A binder to this SnoaL-like domain-containing protein has to suit a chemically mixed site. Leucine, isoleucine and valine side chains lie among acidic and other polar groups, so covering the greasy surface risks burying something that would rather stay in water. Every structure and binding effect described here is computed, not measured.

Target sequence: MTKKEALSFIKEMYEEVLTKFNIEKVETYFSPEYQQVTDGEVSTLDEFKKHLSTLKGLTKQLEIPAFHDVLFEEETQQGCFRYTVHVELANGDRGFIDVMALFTLLDGKIIRCDELTRAHEKHETFEQLGHIS

Starting binder, an 87-residue helical miniprotein and the first baseline: SNNDAVAALVSMMFAFLGGGGKSMQNKADEYLKELDDADAEDLKKLLKSIKEIRAMIRKLMDPEDLKEYEKQFDYLEKEIEKKIKNQ

This is the structural model for those sequences.
Amino acid sequence: MTKKEALSFIKEMYEEVLTKFNIEKVETYFSPEYQQVTDGEVSTLDEFKKHLSTLKGLTKQLEIPAFHDVLFEEETQQGCFRYTVHVELANGDRGFIDVMALFTLLDGKIIRCDELTRAHEKHETFEQLGHIS
Amino acid sequence: SNNDAVAALVSMMFAFLGGGGKSMQNKADEYLKELDDADAEDLKKLLKSIKEIRAMIRKLMDPEDLKEYEKQFDYLEKEIEKKIKNQ
Repeated sequence: MTKKEALSFIKEMYEEVLTKFNIEKVETYFSPEYQQVTDGEVSTLDEFKKHLSTLKGLTKQLEIPAFHDVLFEEETQQGCFRYTVHVELANGDRGFIDVMALFTLLDGKIIRCDELTRAHEKHETFEQLGHIS
Repeated sequence: SNNDAVAALVSMMFAFLGGGGKSMQNKADEYLKELDDADAEDLKKLLKSIKEIRAMIRKLMDPEDLKEYEKQFDYLEKEIEKKIKNQ
């Protein structure tokens, strides 16, 4: 894939699979041999689909308002996406998750994702420096 | 603050469910450390949120998949209950 094609493909995947929870479309974007590594935990495609099904039942709304950083290397077919997920659970509780995800593409599909996640925290670094109020 | 603690909980739980349950211990310990300054009222509200999320997960997951998450929920609830008693 070209950079432009890969970025469009992965952003469509995020919209269809995560924001819309269209689990039936997982195999449109992901290889049958997909491996996900999230914070050191390895999941197969079938385990990933199970996780999505649980999250779908738990989630009232999921948004990714913006992608903070997006990089793609055409020689390796690897894309790095950095963003914050905004989630509202069915009970009305809300959360914000910082994600850094490294996708590997093969044969026009996602074969691997390595991601790090953490709860989003407010940082006072700029307030300490006097640049943000 | 109260809202920040609940938001951090939701964020941690969402990440646990998205990544699988096997490495939840480190994230739970980080979360509990951030609660050292929380008062008993905030801790009780948080415990209510944990129990609500736990109840939803029990309806959604197969019992075998649920086993590891149940251990982490037991740990979180016990540690938060300790913090409430130590107020």

## Mutant 1: S11A, S23G

The binder's Ser11, in helix 1, hydrogen-bonds to the target's Phe96 backbone, and its loop residue Ser23 to target Glu41. Per the model, these mutations probably do not alter affinity, and the baseline stays. Ala11 rests against target Ile97 and Ala119, while Gly23 only grazes Glu41. Neither hydroxyl seems essential.

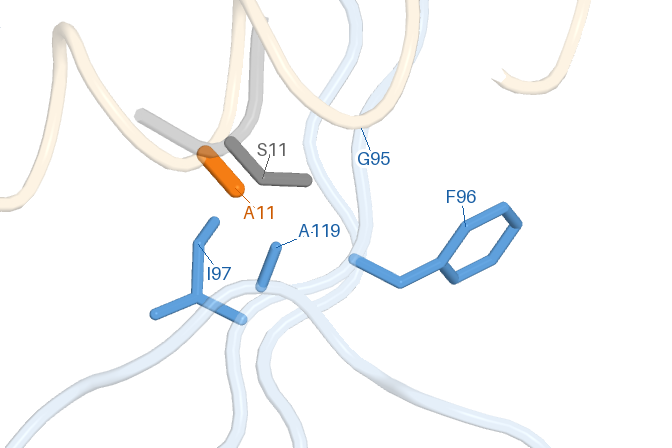
S11A beside target Phe96, Ile97 and Ala119, with the old side chain gray, the new one orange and target residues blue. Dashes in these pictures mark polar contacts in a single prediction; some don't hold up in repeat predictions, and the text doesn't count them.

## Mutant 2: S11W, S49Y

Ser11 lies by target Phe96 and Ala119, and Ser49 in helix 3 hydrogen-bonds to target Asp93. Per the model, the pair probably impairs recognition and is dropped. Trp11 reaches target Ile97 and Thr117 through Ala119, and Tyr49 keeps the Asp93 bond. However, the binder shifts and loses hydrogen bonds elsewhere, perhaps to make room for the rings.

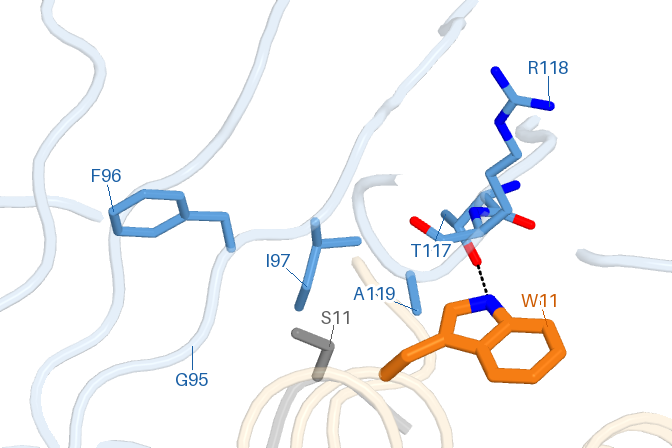
S11W with target Ile97, Thr117, Arg118 and Ala119.

## Mutant 3: E52K, M56K, I57P

In helix 3, Glu52 hydrogen-bonds to target Asn91, Met56 touches Leu58 and Asn91, and Ile57 touches Leu58. Applied together, the mutations yield a looser predicted binder and are discarded. Lys52 has no lasting partner, Lys56 retains only Asn91, and Pro57 hardly reaches Leu58. The binder shifts, possibly because proline disturbs the helix.

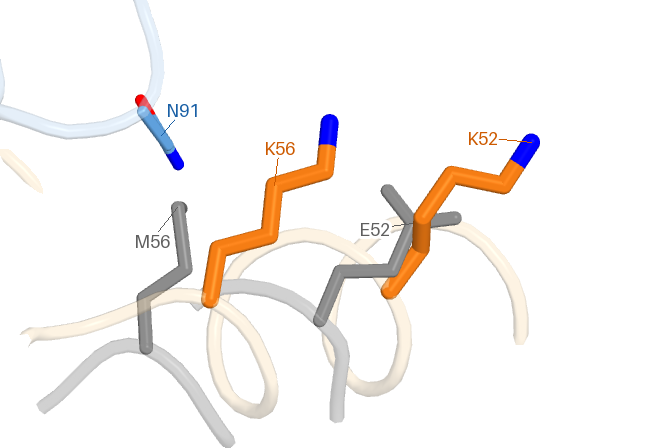
M56K and E52K near target Asn91, with the old binder overlaid on the new pose.

## Mutant 4: V10A, K22Y, E34Q

Val10 sits against target Leu89 and Asp93 through Gly95, Lys22 touches target Glu41, and Glu34 is near the like-charged target Glu121. Per the model, this set probably lowers affinity, so it is not kept. Tyr22 still meets Glu41 and Gln34 has no stable contact. Ala10 only brushes its neighbours, making lost packing a plausible cause.

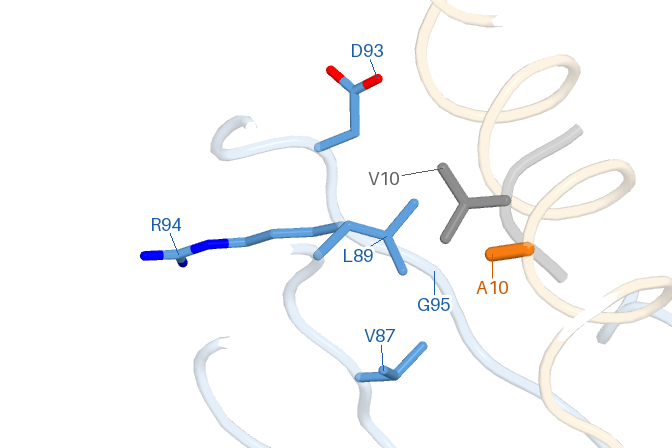
V10A among target Val87, Leu89, Asp93, Arg94 and Gly95.

## Mutant 5: F14L, E34R, E52R

Phe14 in helix 1 contacts target Leu55, Leu62 and Ile97, while Glu34 is near target Glu121 and Glu52 bonds to Asn91. The model suggests that recognition suffers, and the baseline stands. Arg34 forms a salt bridge with Glu121, but Leu14 keeps only Leu55, Arg52 loses the hydrogen bond, and the pose moves. Those losses may outweigh the new charge pair.

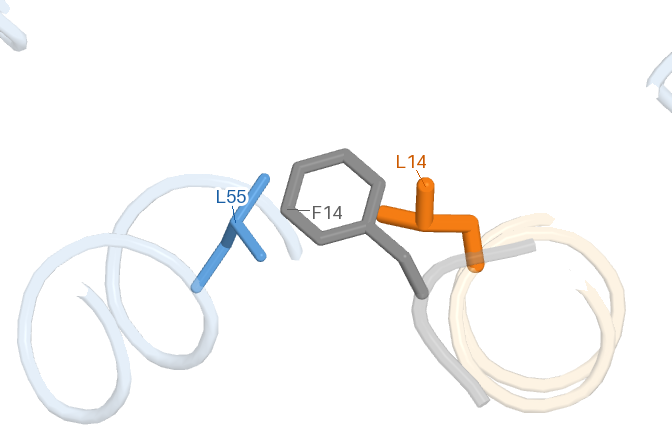
F14L beside target Leu55, with the old binder overlaid on the new pose.

## Mutant 6: F14G, M56N, D65A

Phe14 and Met56 cover the target's hydrophobic patch, and Asp65 in helix 4 forms a salt bridge with target Lys50. The mutations yield a much looser predicted binder and are rejected. The model cannot place this mutant reliably, so its contacts are unknown. Removing two nonpolar side chains and a charge pair probably leaves too little to anchor it.

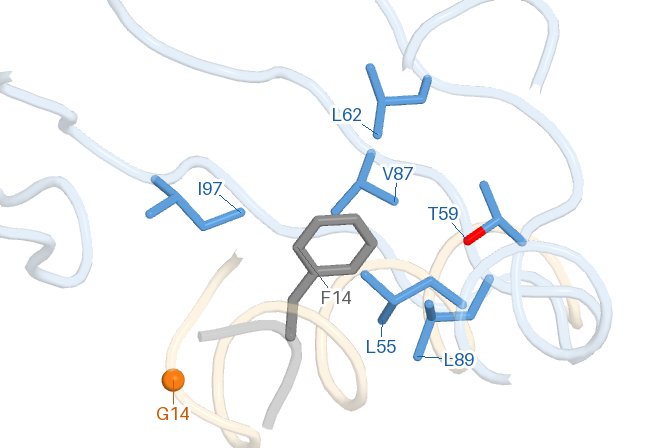
F14G overlaid on the earlier pose, with target Leu55, Leu62, Val87, Leu89 and Ile97.

## Mutant 7: A15I, G18A, E30R

In helix 1, Ala15 grazes target Thr117, and Gly18 grazes Gln36 and His51. Glu30 in helix 2 has no regular partner. Per the model, the trio probably boosts affinity, and it becomes the baseline. Ile15 now lies against target Ile97, Thr117 and Arg118, while Ala18 touches only lightly and Arg30 stays free. Isoleucine filling spare room is a likely reason, though alanine may also steady the helix.

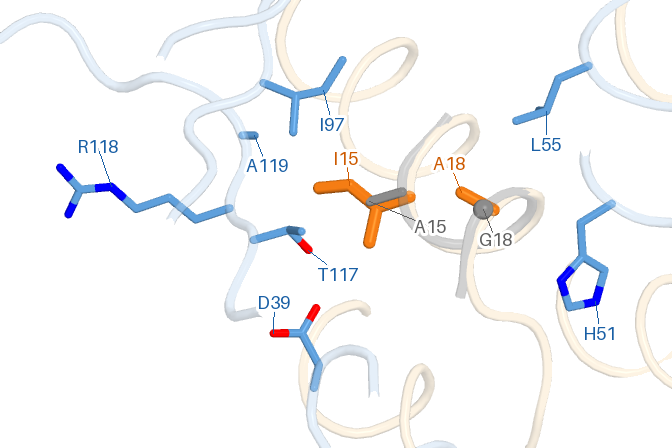
A15I and G18A with target His51, Leu55, Ile97, Thr117 and Arg118.

## Mutant 8: L46V, L60V

Both positions are in helix 3, where Leu46 makes no lasting target contact and Leu60 touches target Gly57 and Leu58. Per the model, the pair probably enhances recognition, and both are carried forward. Val46 remains off the interface, Val60 meets target Thr54 and Gly57, and the binder's Met56 gains Leu89 and Ala90. A shorter side chain at 60 may let the helix sit more snugly.

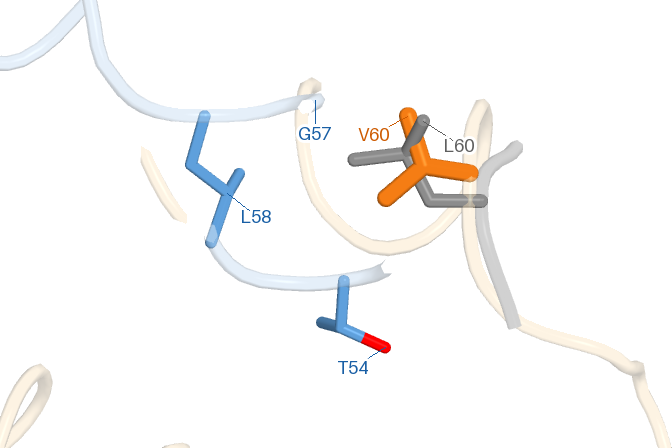
L60V against target Thr54, Gly57 and Leu58.

## Mutant 9: L17Q, V60H

Leu17 rests on target Leu55, and Val60 on Thr54 and Gly57. These mutations yield a far looser predicted binder and are dropped. Gln17 only skims polar target residues, and although His60 bonds to the Gly57 backbone, the binder shifts and its Val10 leaves target Asp93 through Gly95. Polar groups seem poor substitutes for this nonpolar packing.

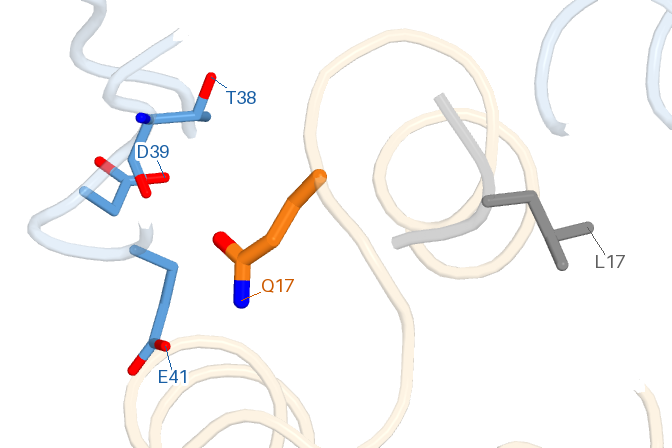
L17Q near target Thr38, Asp39 and Glu41, with the old binder overlaid on the new pose.

## Mutant 10: V6L, L17I, G20L

Val6 touches target Asp93, Leu17 touches Leu55, and Gly20, in the loop after helix 1, grazes His51. Per the model, affinity probably falls sharply, and the baseline is retained. Leu6 nearly loses Asp93, but Ile17 reaches target Thr54, Leu55 and Leu58, and Leu20 meets Thr38. The contacts do not explain so large a drop, though the loop may need glycine's flexibility.

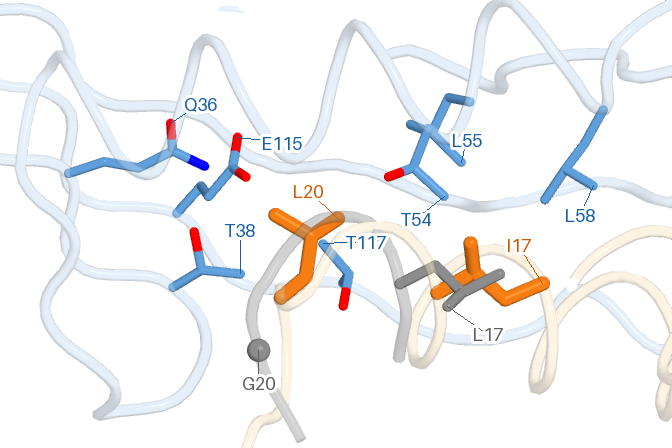
L17I and G20L with target Thr38, Thr54, Leu55 and Leu58.

## Mutant 11: A18E, K22F, S49E

The Ala18 backbone hydrogen-bonds to target His51, Lys22 touches Glu41, and Ser49 bonds to Asp93. Per the model, this set probably impairs recognition severely, and it is discarded. Both hydrogen bonds go, Phe22 scarcely meets Glu41, and the pose shifts. Glu49 puts a negative charge beside target Asp93, so repulsion is a likely contributor.

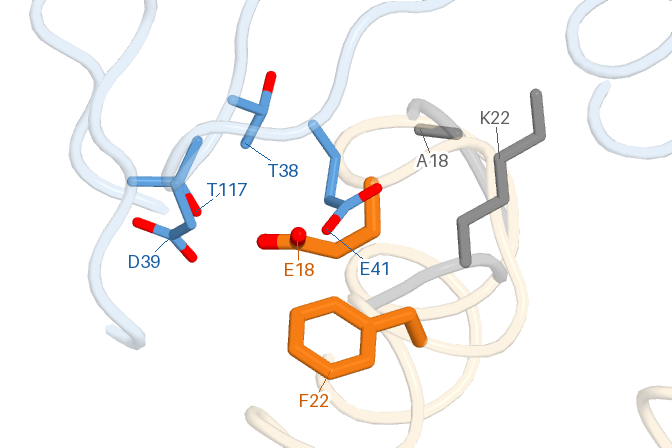
A18E and K22F near target Thr38, Asp39, Glu41 and Thr117, with the old binder overlaid on the new pose.

## Mutant 12: F14V, G19T, S23G

Phe14 contacts target Leu55, Leu62, Val87 and Ile97. Gly19 lightly touches target Thr38 and its neighbours, and the Ser23 backbone bonds to Glu41. Together the mutations yield a tighter predicted binder, which becomes the baseline. Val14 keeps all but Leu62, Thr19 settles against Thr38, and Gly23 largely releases Glu41. Position 14 apparently needs no ring in this setting, and Thr19 may add useful contact.

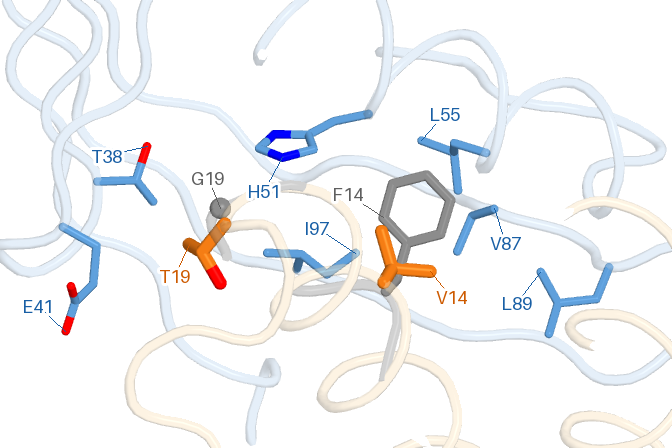
F14V and G19T with target Thr38, Leu55, Val87 and Ile97.

## Mutant 13: K27R, D65L

Lys27 in helix 2 forms a salt bridge with target Asp39, as Asp65 does with Lys50. Per the model, the pair probably lowers affinity and is not kept. Arg27 preserves its bridge, whereas Leu65 just brushes target His51. Losing Asp65 may be the cost, even though the binder's Asp62 takes over pairing with Lys50.

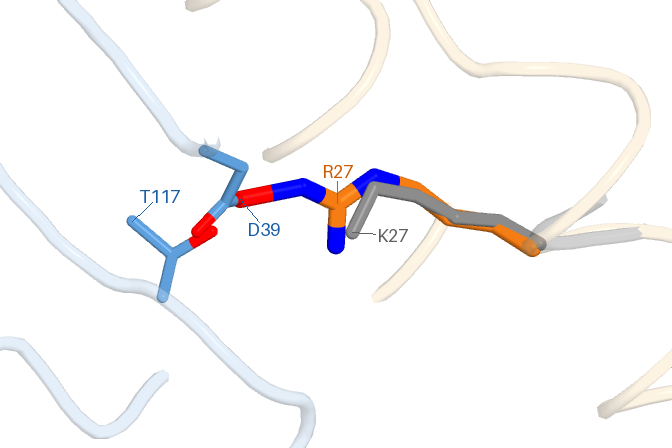
K27R with target Asp39 and Thr117.

## Mutant 14: N3Q, E52S, E79G

Asn3 and Glu79 have no persistent target contact, while Glu52 bonds to target Asn91 close to acidic Asp93. Per the model, recognition probably remains intact, and the baseline is unchanged. Gln3 and Gly79 stay off the interface, and Ser52 keeps the Asn91 bond. That bond may matter more than relieving the nearby repulsion.

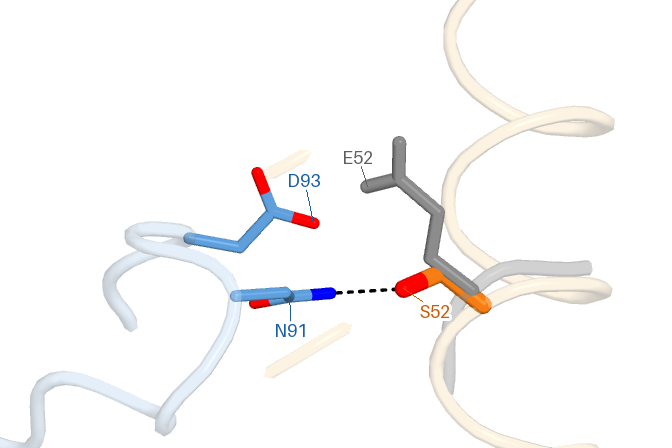
E52S with target Asn91 and Asp93.

## Mutant 15: A18L, G20F, V60L

The backbones of Ala18 and Gly20 both hydrogen-bond to target His51, and Val60 touches Gly57 and Leu58. The mutations yield a looser predicted binder and are dropped. Phe20 lies against target Glu41 and His51, Leu18 grazes Thr38, and Leu60 keeps valine's partners. Both backbone bonds disappear, which may explain the decline.

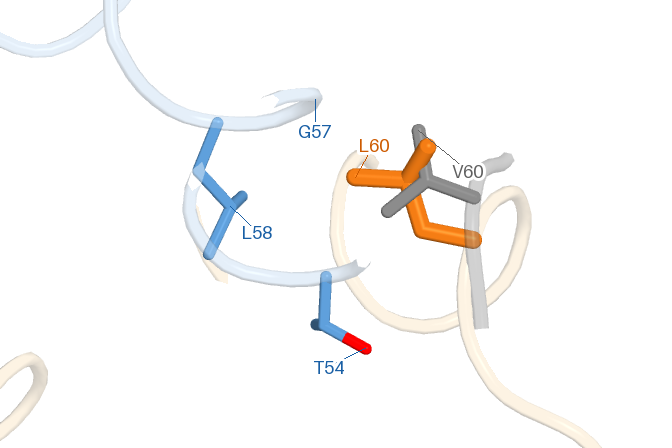
V60L against target Thr54, Gly57 and Leu58.

## Mutant 16: V6E, E52K, D65E

Val6 touches target Asp93, Glu52 bonds to Asn91, and Asp65 pairs with Lys50. Per the model, this set probably reduces affinity, so the baseline stays. Glu65 keeps the salt bridge, but Glu6 loses Asp93, perhaps through repulsion, and Lys52 hardly reaches Asn91. Those two losses are the likelier causes.

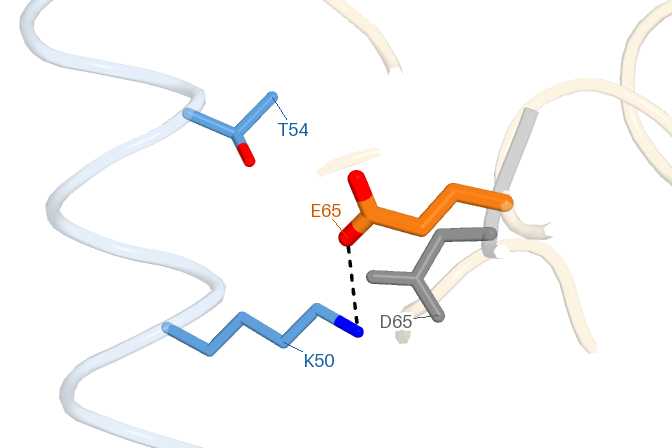
D65E with target Lys50 and Thr54.

## Mutant 17: V6I, A18I

Val6 touches target Asp93, and the Ala18 backbone bonds to His51. Per the model, the pair probably leaves recognition as it is, and the baseline is kept. Both isoleucines preserve these contacts, suggesting that extra bulk is tolerated where the existing interactions survive.

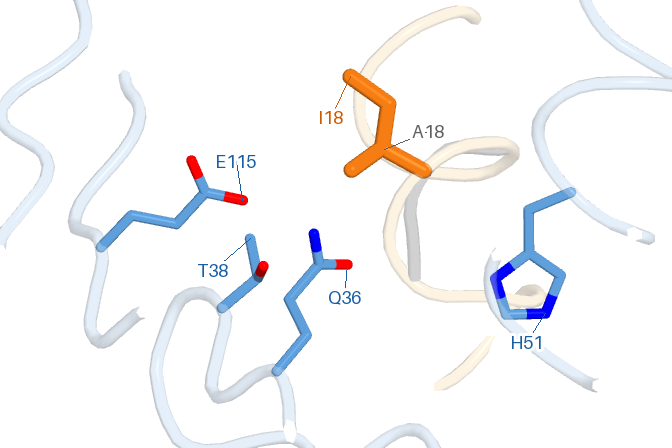
A18I with target Gln36, Thr38, His51 and Glu115.

## What the target asks of a binder

The best design is mutant 12, predicted to bind much more tightly than the start. It carries F14V, A15I, G18A, G19T, S23G, E30R, L46V and L60V.

Final sequence: SNNDAVAALVSMMVIFLATGGKGMQNKADRYLKELDDADAEDLKKVLKSIKEIRAMIRKVMDPEDLKEYEKQFDYLEKEIEKKIKNQ

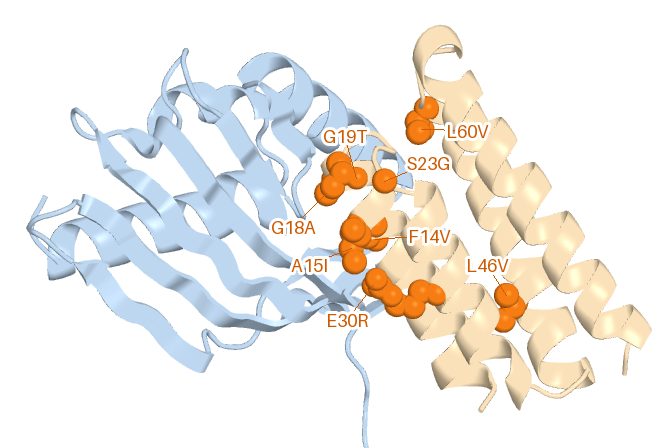
The final complex, with the target pale blue, the binder pale orange and side chains that differ from the start as orange spheres.

Because the mutations come in groups, preferences at single positions are inferences. The predictions favor a compact nonpolar face on helix 1, with Val10, Val14 and Ile15 covering target Leu55, Val87, Leu89 and Ile97, and Leu17 left in place. On helix 3 they favor Ile53, Met56, Ile57 and Val60 over target Leu58 and Leu89.

Around this core, they favor valine or isoleucine at binder position 6, a small residue at 11, and Thr19 against target Thr38. Alanine or isoleucine at 18 and glycine at 20 keep the backbone bonded to target His51. Ser49 and either glutamate or serine at 52 supply hydrogen bonds to target Asp93 and Asn91, while Lys27 and Asp65 pair with target Asp39 and Lys50.

The predictions disfavor mutants that add acids beside target Asp93, put basic residues at binder position 52 or proline in helix 3, place bulky groups at 11 or 20, or make the nonpolar core polar. An extra contact rarely seems to pay when it displaces those already there.